# Editing a minibinder against Immunity protein 53

The target is Immunity protein 53 of a polymorphic toxin system from Actinoplanes xinjiangensis.

Target sequence: MRYLIFFETPDGGWRVPRQTLMTRLSTDWPGATLVPAAEMGVTRQRDVGWTYAEDGADIEGWSATDGSGISLEGDDDLTARFAAWYRSLVPDGITVRFSDEMYSFDVEVPAGASPGEVAELLRTS

Starting binder sequence: SEKKKLEKIKKVALKQLKFIIKKAKKNKFSPEEVEKEFNRLKTHIKLLGDADGVPPEVIEDLLKIIKIVLYAVVNN

The predicted pose of the binder on its target:
């Protein structure tokens, strides 16, 4: 199942800068590996792709070029941890949504949400 | 295939549209609340389009249709 974490900034609003995302990936997720653009199977509108593995679980992530969100596909626990992490990159006053790609759930991720709190949102949805 | 990926995106957009319409009617949404819900749909669908490699202009055309239907239902 692919999950989306994103926020609403339709015009001229705040975005996650590419450099911020890349710096935070390397510092917060040691061992994350960048995915070559050709292997992501997407148009030139994808910006950053990565993989991460831990204790037999794995996950792939990618960011939108416009900085409005990321997609995650992999282990559910890793999904919750990356979703909480992405929330921490977005200013507290901006509403962040967490949804599956098939729109079976759509919830807000509160500012300061822990990985455990996001995992509970995923489990109860 | 590209055609299969677009059909998935259309299905997701229609599912989200139906949910927005149901909520808007049940809770008597203001124009501002309807616009907020449409913007959430728009962002979701754009991310899916990028993920699946569907051209942005195709996504924009779909979103125009969704917006027309949504506002027609809300205004009537």

All structures and binding outcomes here are computed predictions, and none has been measured experimentally.

## Trial 1

Do K15H and H44R together help or harm binding?

Prediction: They help. In helix 2, binder R44 keeps the histidine's packing against target L4, F6 and Y103 and adds a salt bridge to target D106, plausibly through its greater reach and positive charge. In helix 1, binder position 15 shifts its packing and hydrogen bond from target Y103 to M102. Either edit could be responsible, and both enter the template, the best design so far.

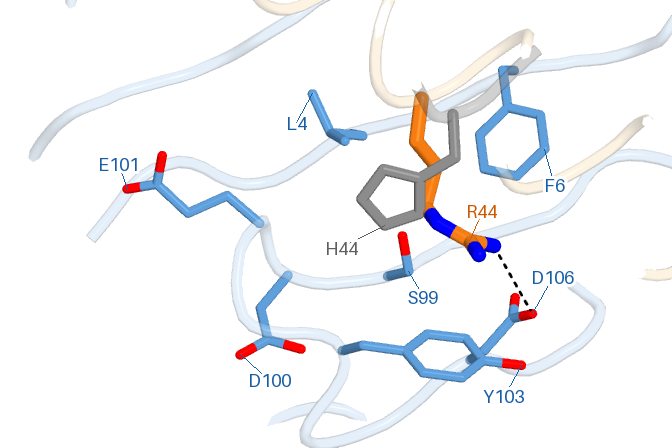
H44R, with the old side chain gray, the new one orange, and target residues including L4, F6, Y103 and D106 blue. Only one of the repeated predictions is pictured each time, with dashes for its possible hydrogen bonds; the discussion ignores those that don't recur across predictions.

## Trial 2

Is the binder improved by T43N, L47Y and D50A?

Prediction: It appears not; modelled binding worsens greatly. In the template, binder T43 rests on target F6, L47 on target L4, F6, G69 and I70, and D50's backbone bonds to target R46. Tyrosine may be too bulky here, but the variant cannot be placed reliably, so the cause is uncertain. The edits are dropped.

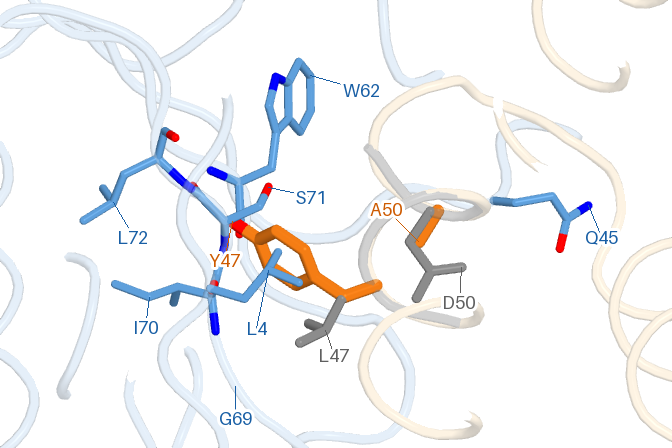
L47Y and D50A, laid onto the earlier design's pose, with target L4, Q45, W62, G69 and I70.

## Trial 3

Compared with the template, does the V12I version bind better?

Prediction: Yes, computed binding improves. Binder V12 in helix 1 only grazes target E101 and M102, whereas isoleucine settles against E101. Its extra carbon probably closes a small gap. Binder A51 also gains contact with target W62, and V12I is kept.

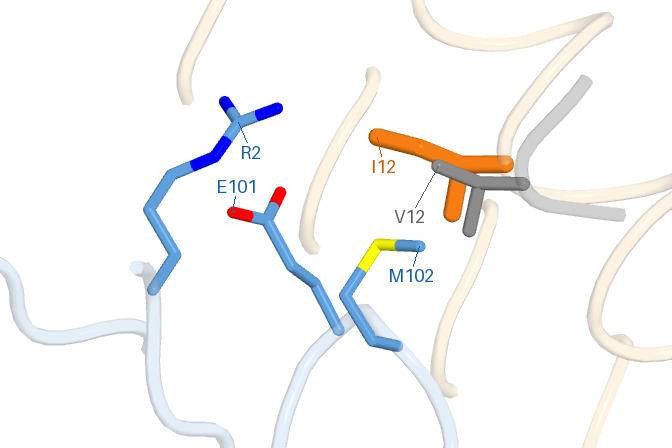
V12I beside target R2, E101 and M102.

## Trial 4

Which direction does affinity move with Q16N?

Prediction: Nowhere much; predicted affinity stays put. The shorter amide in helix 1 preserves the hydrogen bond to target E101's backbone but loses contact with target Y103. New packing between binder I12 and target M102 may compensate. The template keeps Q16.

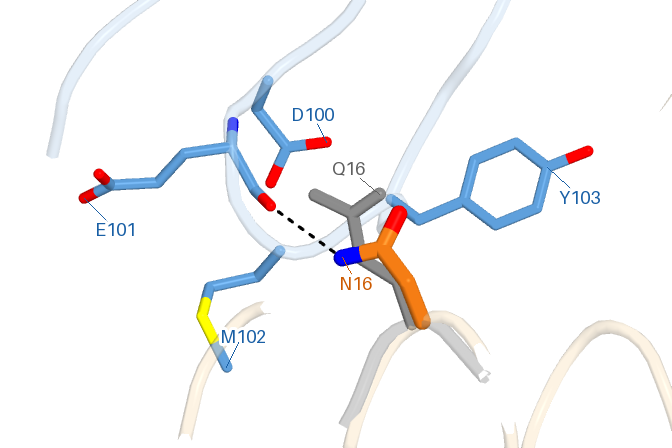
Q16N beside target E101, M102 and Y103.

## Trial 5

How do K5I, I12M and P56E alter recognition of the target?

Prediction: Modelled recognition worsens. K5I removes a positive charge near target R46, and binder M12 still lies against target E101. In helix 3, binder E56 loses most of proline's contact with target Q45, while binder D50 loses its hydrogen bonds to target T65. These losses may matter, but no single edit can be blamed. None is kept.

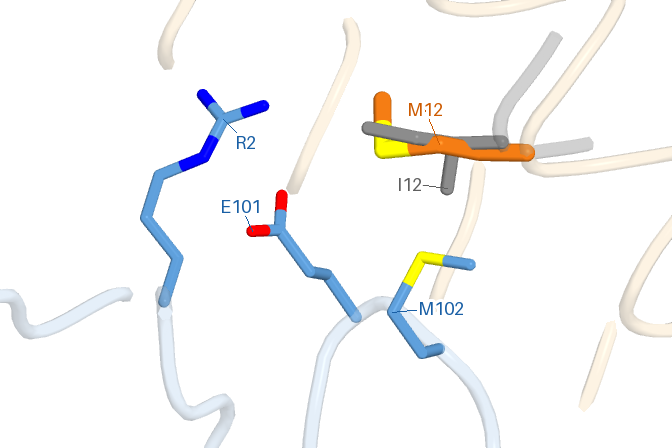
I12M beside target R2, E101 and M102.

## Trial 6

Does Q16L help or harm binding?

Prediction: It harms predicted binding severely. Leucine still touches target Y103, but its side chain cannot hydrogen-bond to target E101's backbone as glutamine and asparagine do. Binder I20 and K23 also lose hold of Y103, suggesting that the amide helps position helix 1. Q16 stays.

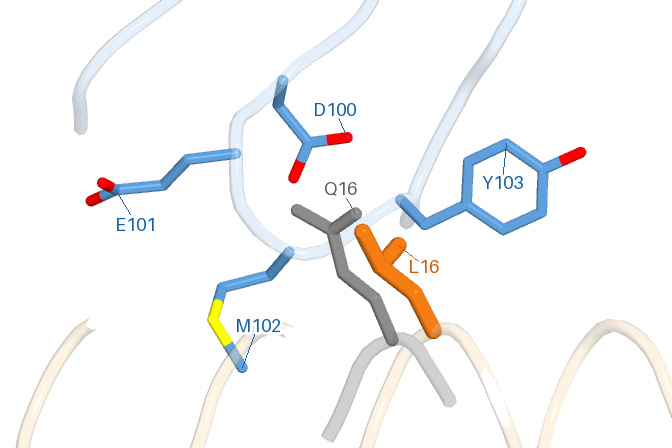
Q16L beside target E101, M102 and Y103.

## Trial 7

Is the binder improved by T43S?

Prediction: It appears so. Serine retains the contact with target F6 and adds a hydrogen bond to target F7's backbone. Binder N39 and K42 now meet target P10, and K42 pairs with target D11. Shedding threonine's methyl group may let helix 2 sit closer to this loop. T43S joins the template.

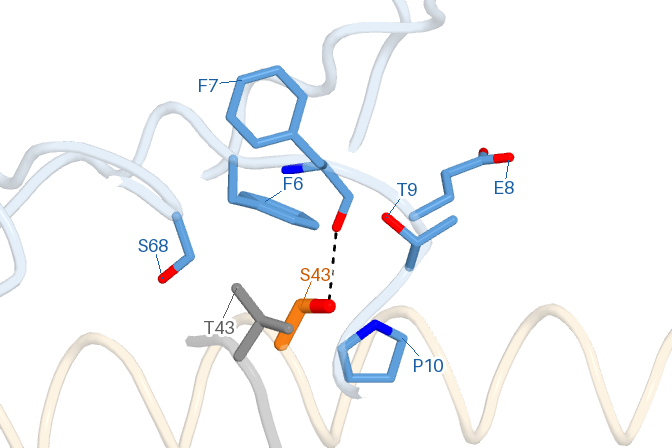
T43S beside target F6, F7 and P10.

## Trial 8

Compared with the template that now carries S43, does the Q16N version bind better?

Prediction: No, computed binding declines. Binder N16 keeps both the bond to target E101's backbone and the contact with target Y103, and binder I12 gains target M102. The contacts do not explain why a previously neutral edit now costs something. Q16 is retained.

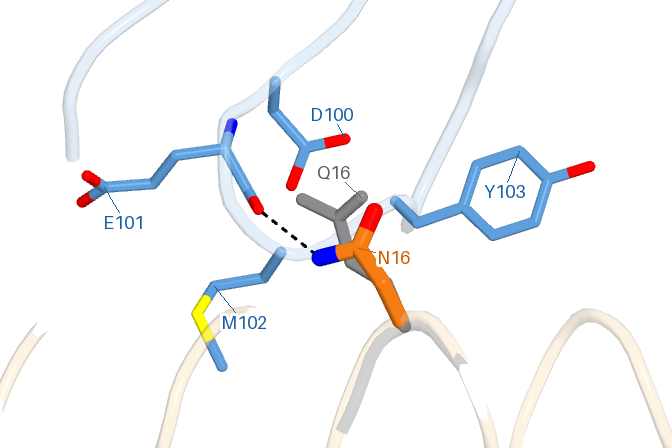
Q16N with target D100, E101, M102 and Y103.

## Trial 9

Which way does affinity move with P55D?

Prediction: Expected affinity holds about level. In this binder loop, proline only brushes target T43 and aspartate only brushes target R44, so probably neither contributes much. Binder D50 loses contact with target Q45 at no evident cost. The template is unchanged.

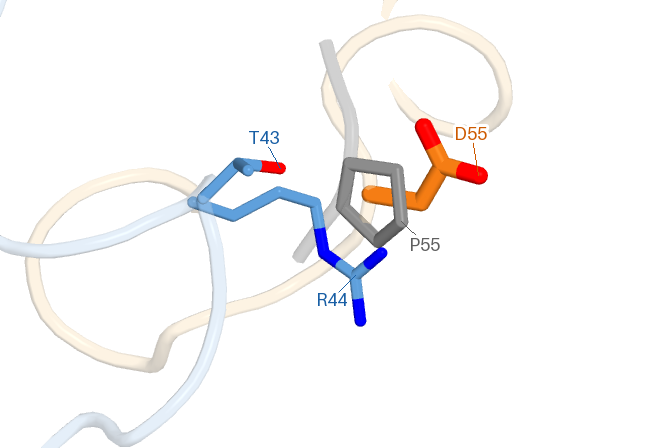
P55D near target T43 and R44.

## Trial 10

How does F19L alter recognition of the target?

Prediction: Modelled recognition is essentially unchanged. Both side chains lean from helix 1 onto target Y103, suggesting that a hydrophobic contact suffices without an aromatic ring. The template keeps F19.

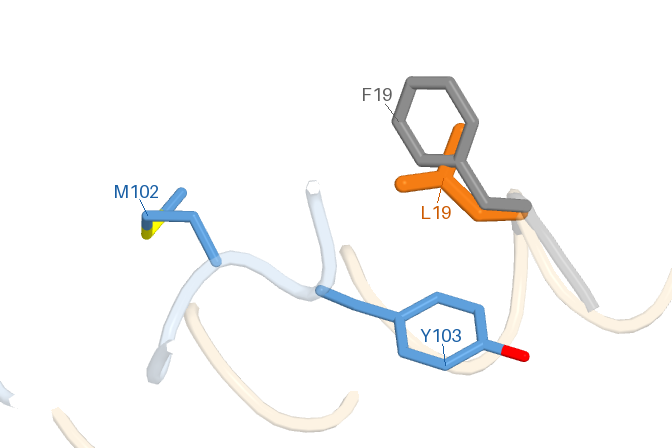
F19L beside target M102 and Y103.

## Trial 11

Does L47I help or harm binding?

Prediction: Neither, really. Binder I47 keeps target L4 and G69 as neighbours and trades A64 and I70 for F6, S68 and S71. Binder K46 gains a salt bridge to target D66, while binder R40 loses packing against target E8. This patch seems to accept either branched shape, and L47 stays for now.

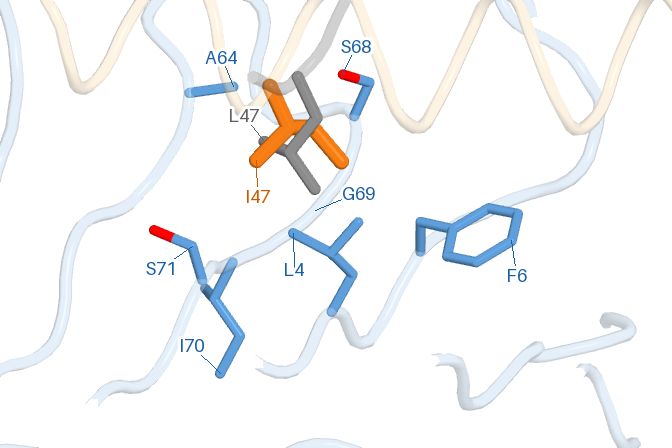
L47I among target L4, F6, S68, G69 and S71.

## Trial 12

Is the binder improved by K23A, D50F and D52P?

Prediction: It appears not; predicted binding falls sharply. The binder gives up hydrogen bonds from K23 to target Y103 and from D50 to target T65, plus D52's salt bridge to target R2. Binder F50 spreads over target Q45, R46, W62, S63 and A64, but this packing apparently cannot replace the polar links. The edits' separate costs are unknown, and all are discarded.

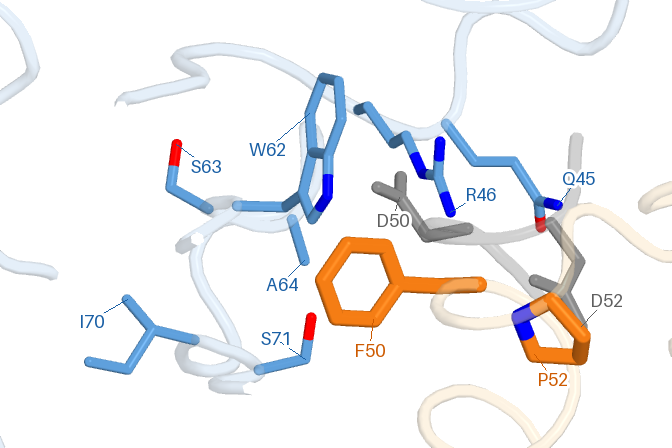
D50F and D52P near target Q45, R46, W62 and A64.

## Trial 13

Does the R40E version bind better than the template?

Prediction: No, computed binding declines. Reversing this helix 2 charge removes a like-charge pairing with target R97, but breaks the salt bridge to target E8 and puts an acid near target D106. Binder N39 and K42 also leave target P10. The acidic neighbours seem to favor arginine, which stays.

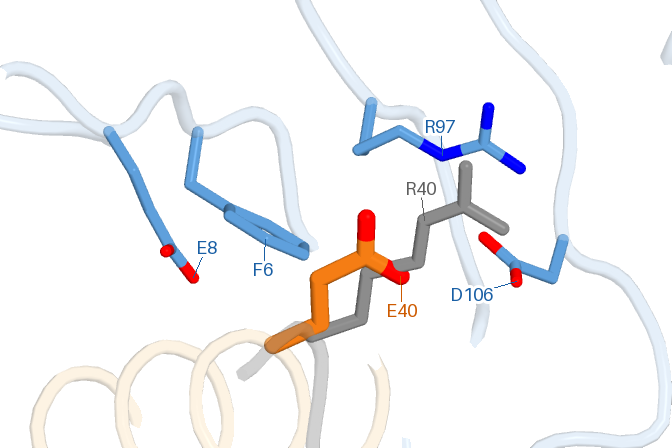
R40E among target F6, E8, R97 and D106.

## Trial 14

Which direction does affinity move with L47I, A51V and P55D?

Prediction: Modelled affinity moves upward. Binder V51 keeps alanine's backbone bond to target R46 and reaches target W62, a natural partner for a larger hydrophobic group. Binder I47 sits against target F6, S68 and G69, and binder D55 now forms a salt bridge with target R44. Since L47I and P55D are each neutral alone, the gain may come from A51V or from the combination. All three enter the template.

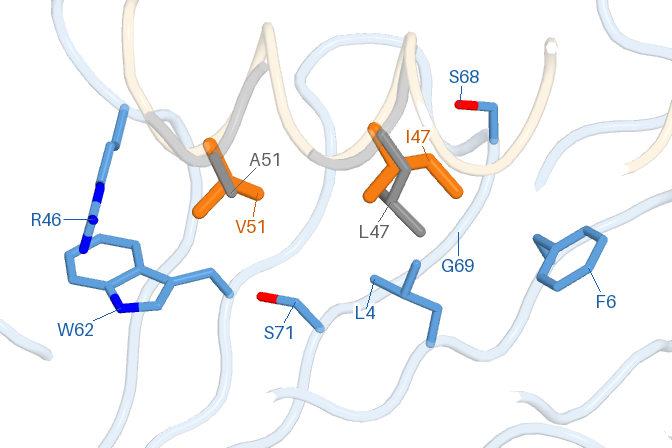
L47I and A51V with target F6, R46, W62, S68 and G69.

## Trial 15

How does G53K alter recognition of the target?

Prediction: Predicted recognition worsens greatly. Binder G53 skims target T43 and R44, while lysine finds no lasting partner. Farther away, binder S43 and K46 lose their bonds to the backbone of target F7 and P10. Glycine may permit a loop shape that keeps helix 2 seated, and it is retained.

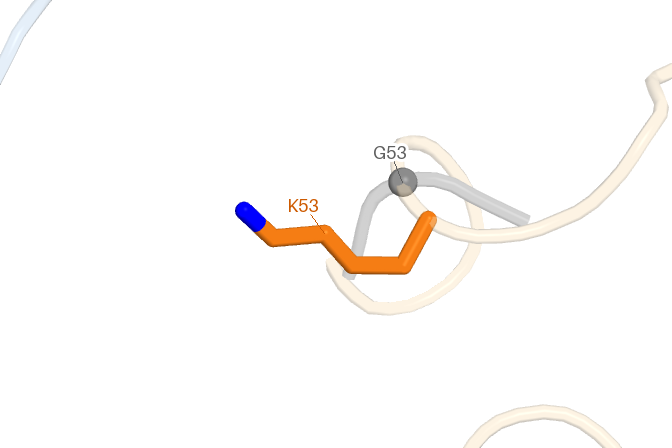
G53K, with the old binder laid onto the new pose and no target residue close enough to draw.

## Trial 16

Does S43D help or harm binding?

Prediction: It does great harm to computed binding. Aspartate still touches target F6 but hydrogen-bonds to target T9 instead of F7. Binder N39 loses target P10, and binder R40 loses target F6. A larger, charged group probably fits poorly against this loop, so S43 stays.

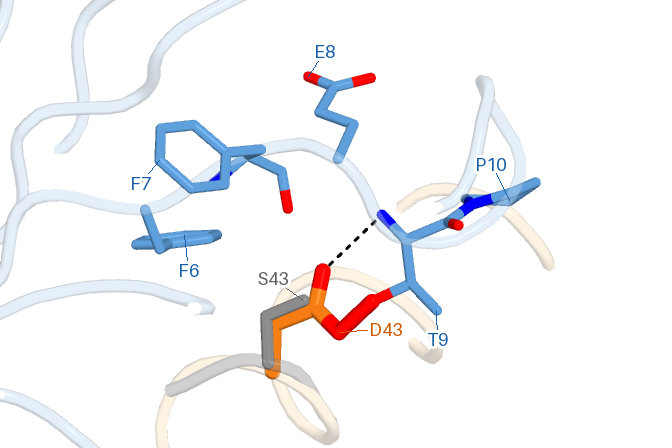
S43D beside target F6, F7, T9 and P10.

## Trial 17

Is the binder improved by L48K and G53A?

Prediction: It appears not; expected binding is far weaker. Binder L48's packing against target R2 and L4 gives way to a lysine that pairs with target E101 but sits near positively charged R2. Binder A53 touches target V42, while binder N39 and K42 lose target P10. Lost hydrophobic packing, lost glycine flexibility or both could be responsible. Neither edit is kept.

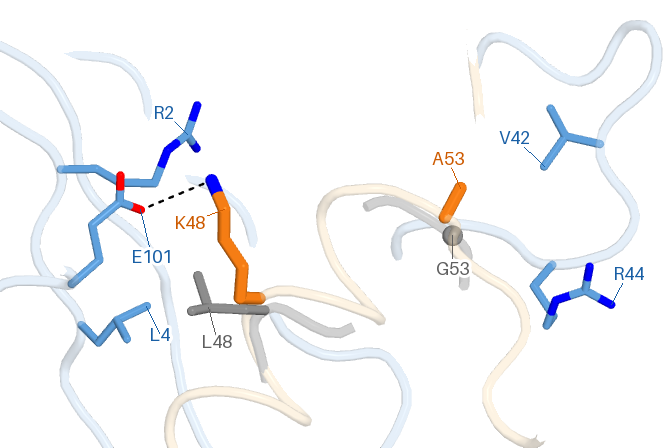
L48K and G53A with target R2, L4, V42 and E101.

## Trial 18

Does the version with R44M and D52P bind better than the template?

Prediction: No, modelled binding declines steeply. Binder M44 preserves packing against target L4, F6 and Y103 but loses the salt bridge to D106. Binder P52 forfeits the bridges to target R2 and R46 and may distort the end of helix 2. The charge pairs probably matter, though the edits cannot be separated. The template stands.

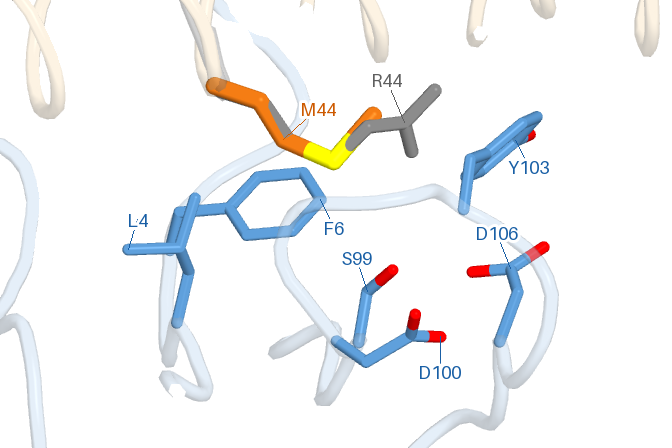
R44M among target L4, F6, Y103 and D106.

## Trial 19

Which way does affinity move with K23M and S43N?

Prediction: Computed affinity moves downward. Binder M23 touches target Y103 without lysine's hydrogen bond. Binder N43 keeps target F6 but loses the bond to F7's backbone, and binder N39 and K42 slip off target P10. This fits a preference for serine at binder position 43, although K23M may contribute. Both edits are dropped.

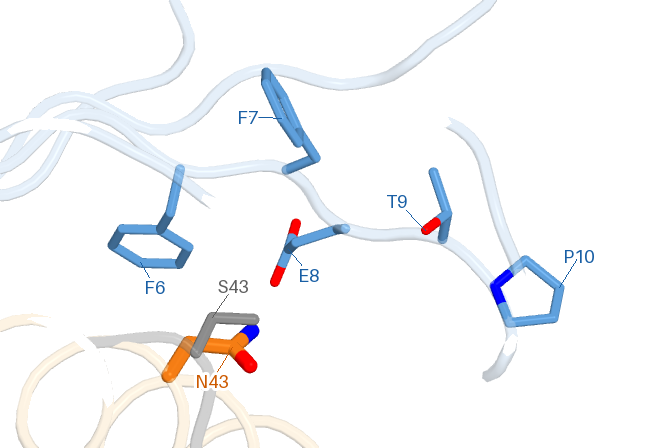
S43N beside target F6, F7 and P10.

## The resulting design

The best design overall is the template from trial 14, carrying V12I, K15H, T43S, H44R, L47I, A51V and P55D. It is predicted to bind far better than the starting binder, with a confidently modelled interface.

Final sequence: SEKKKLEKIKKIALHQLKFIIKKAKKNKFSPEEVEKEFNRLKSRIKILGDVDGVDPEVIEDLLKIIKIVLYAVVNN

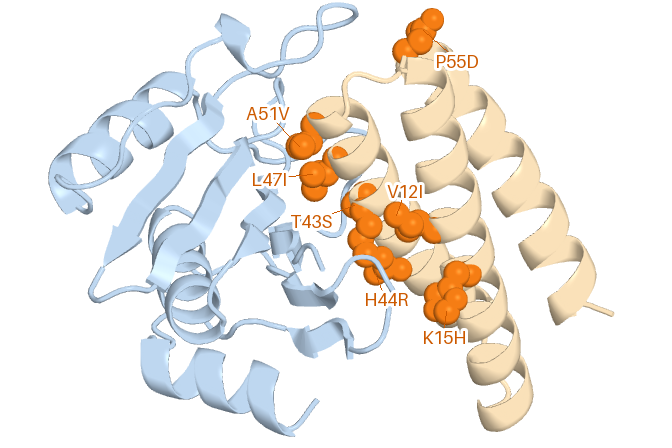
The final complex, with the target pale blue, the binder pale orange and side chains that differ from the start as orange spheres.

## What this target wants from a binder

Along binder helix 2, the predictions favor hydrophobic packing bordered by matched charges. Leucine or isoleucine at 47, leucine at 48 and valine at 51 cover the target's strand residues L4, F6 and W62. Binder R40 and R44 pair with target E8 and D106, and binder K42 and K46 with target D11. Binder D52 and the loop's D55 meet target R2, R46 and R44, while binder D50 hydrogen-bonds to target T65. Binder position 43 does best with a small serine that bonds to target F7's backbone.

On helix 1, the predictions favor isoleucine at 12 and glutamine at 16, both engaging target E101. Binder H15 meets target M102, while phenylalanine or leucine at 19, I20 and K23 gather around target Y103.

The clearest things to avoid in the binder are leucine at 16, an acid at 40 or 43, and lysine in place of G53. Proline at 52, lysine at 48 and removal of the polar links at 23, 44 and 50 also accompany weaker predicted binding, but that evidence comes only from combined edits.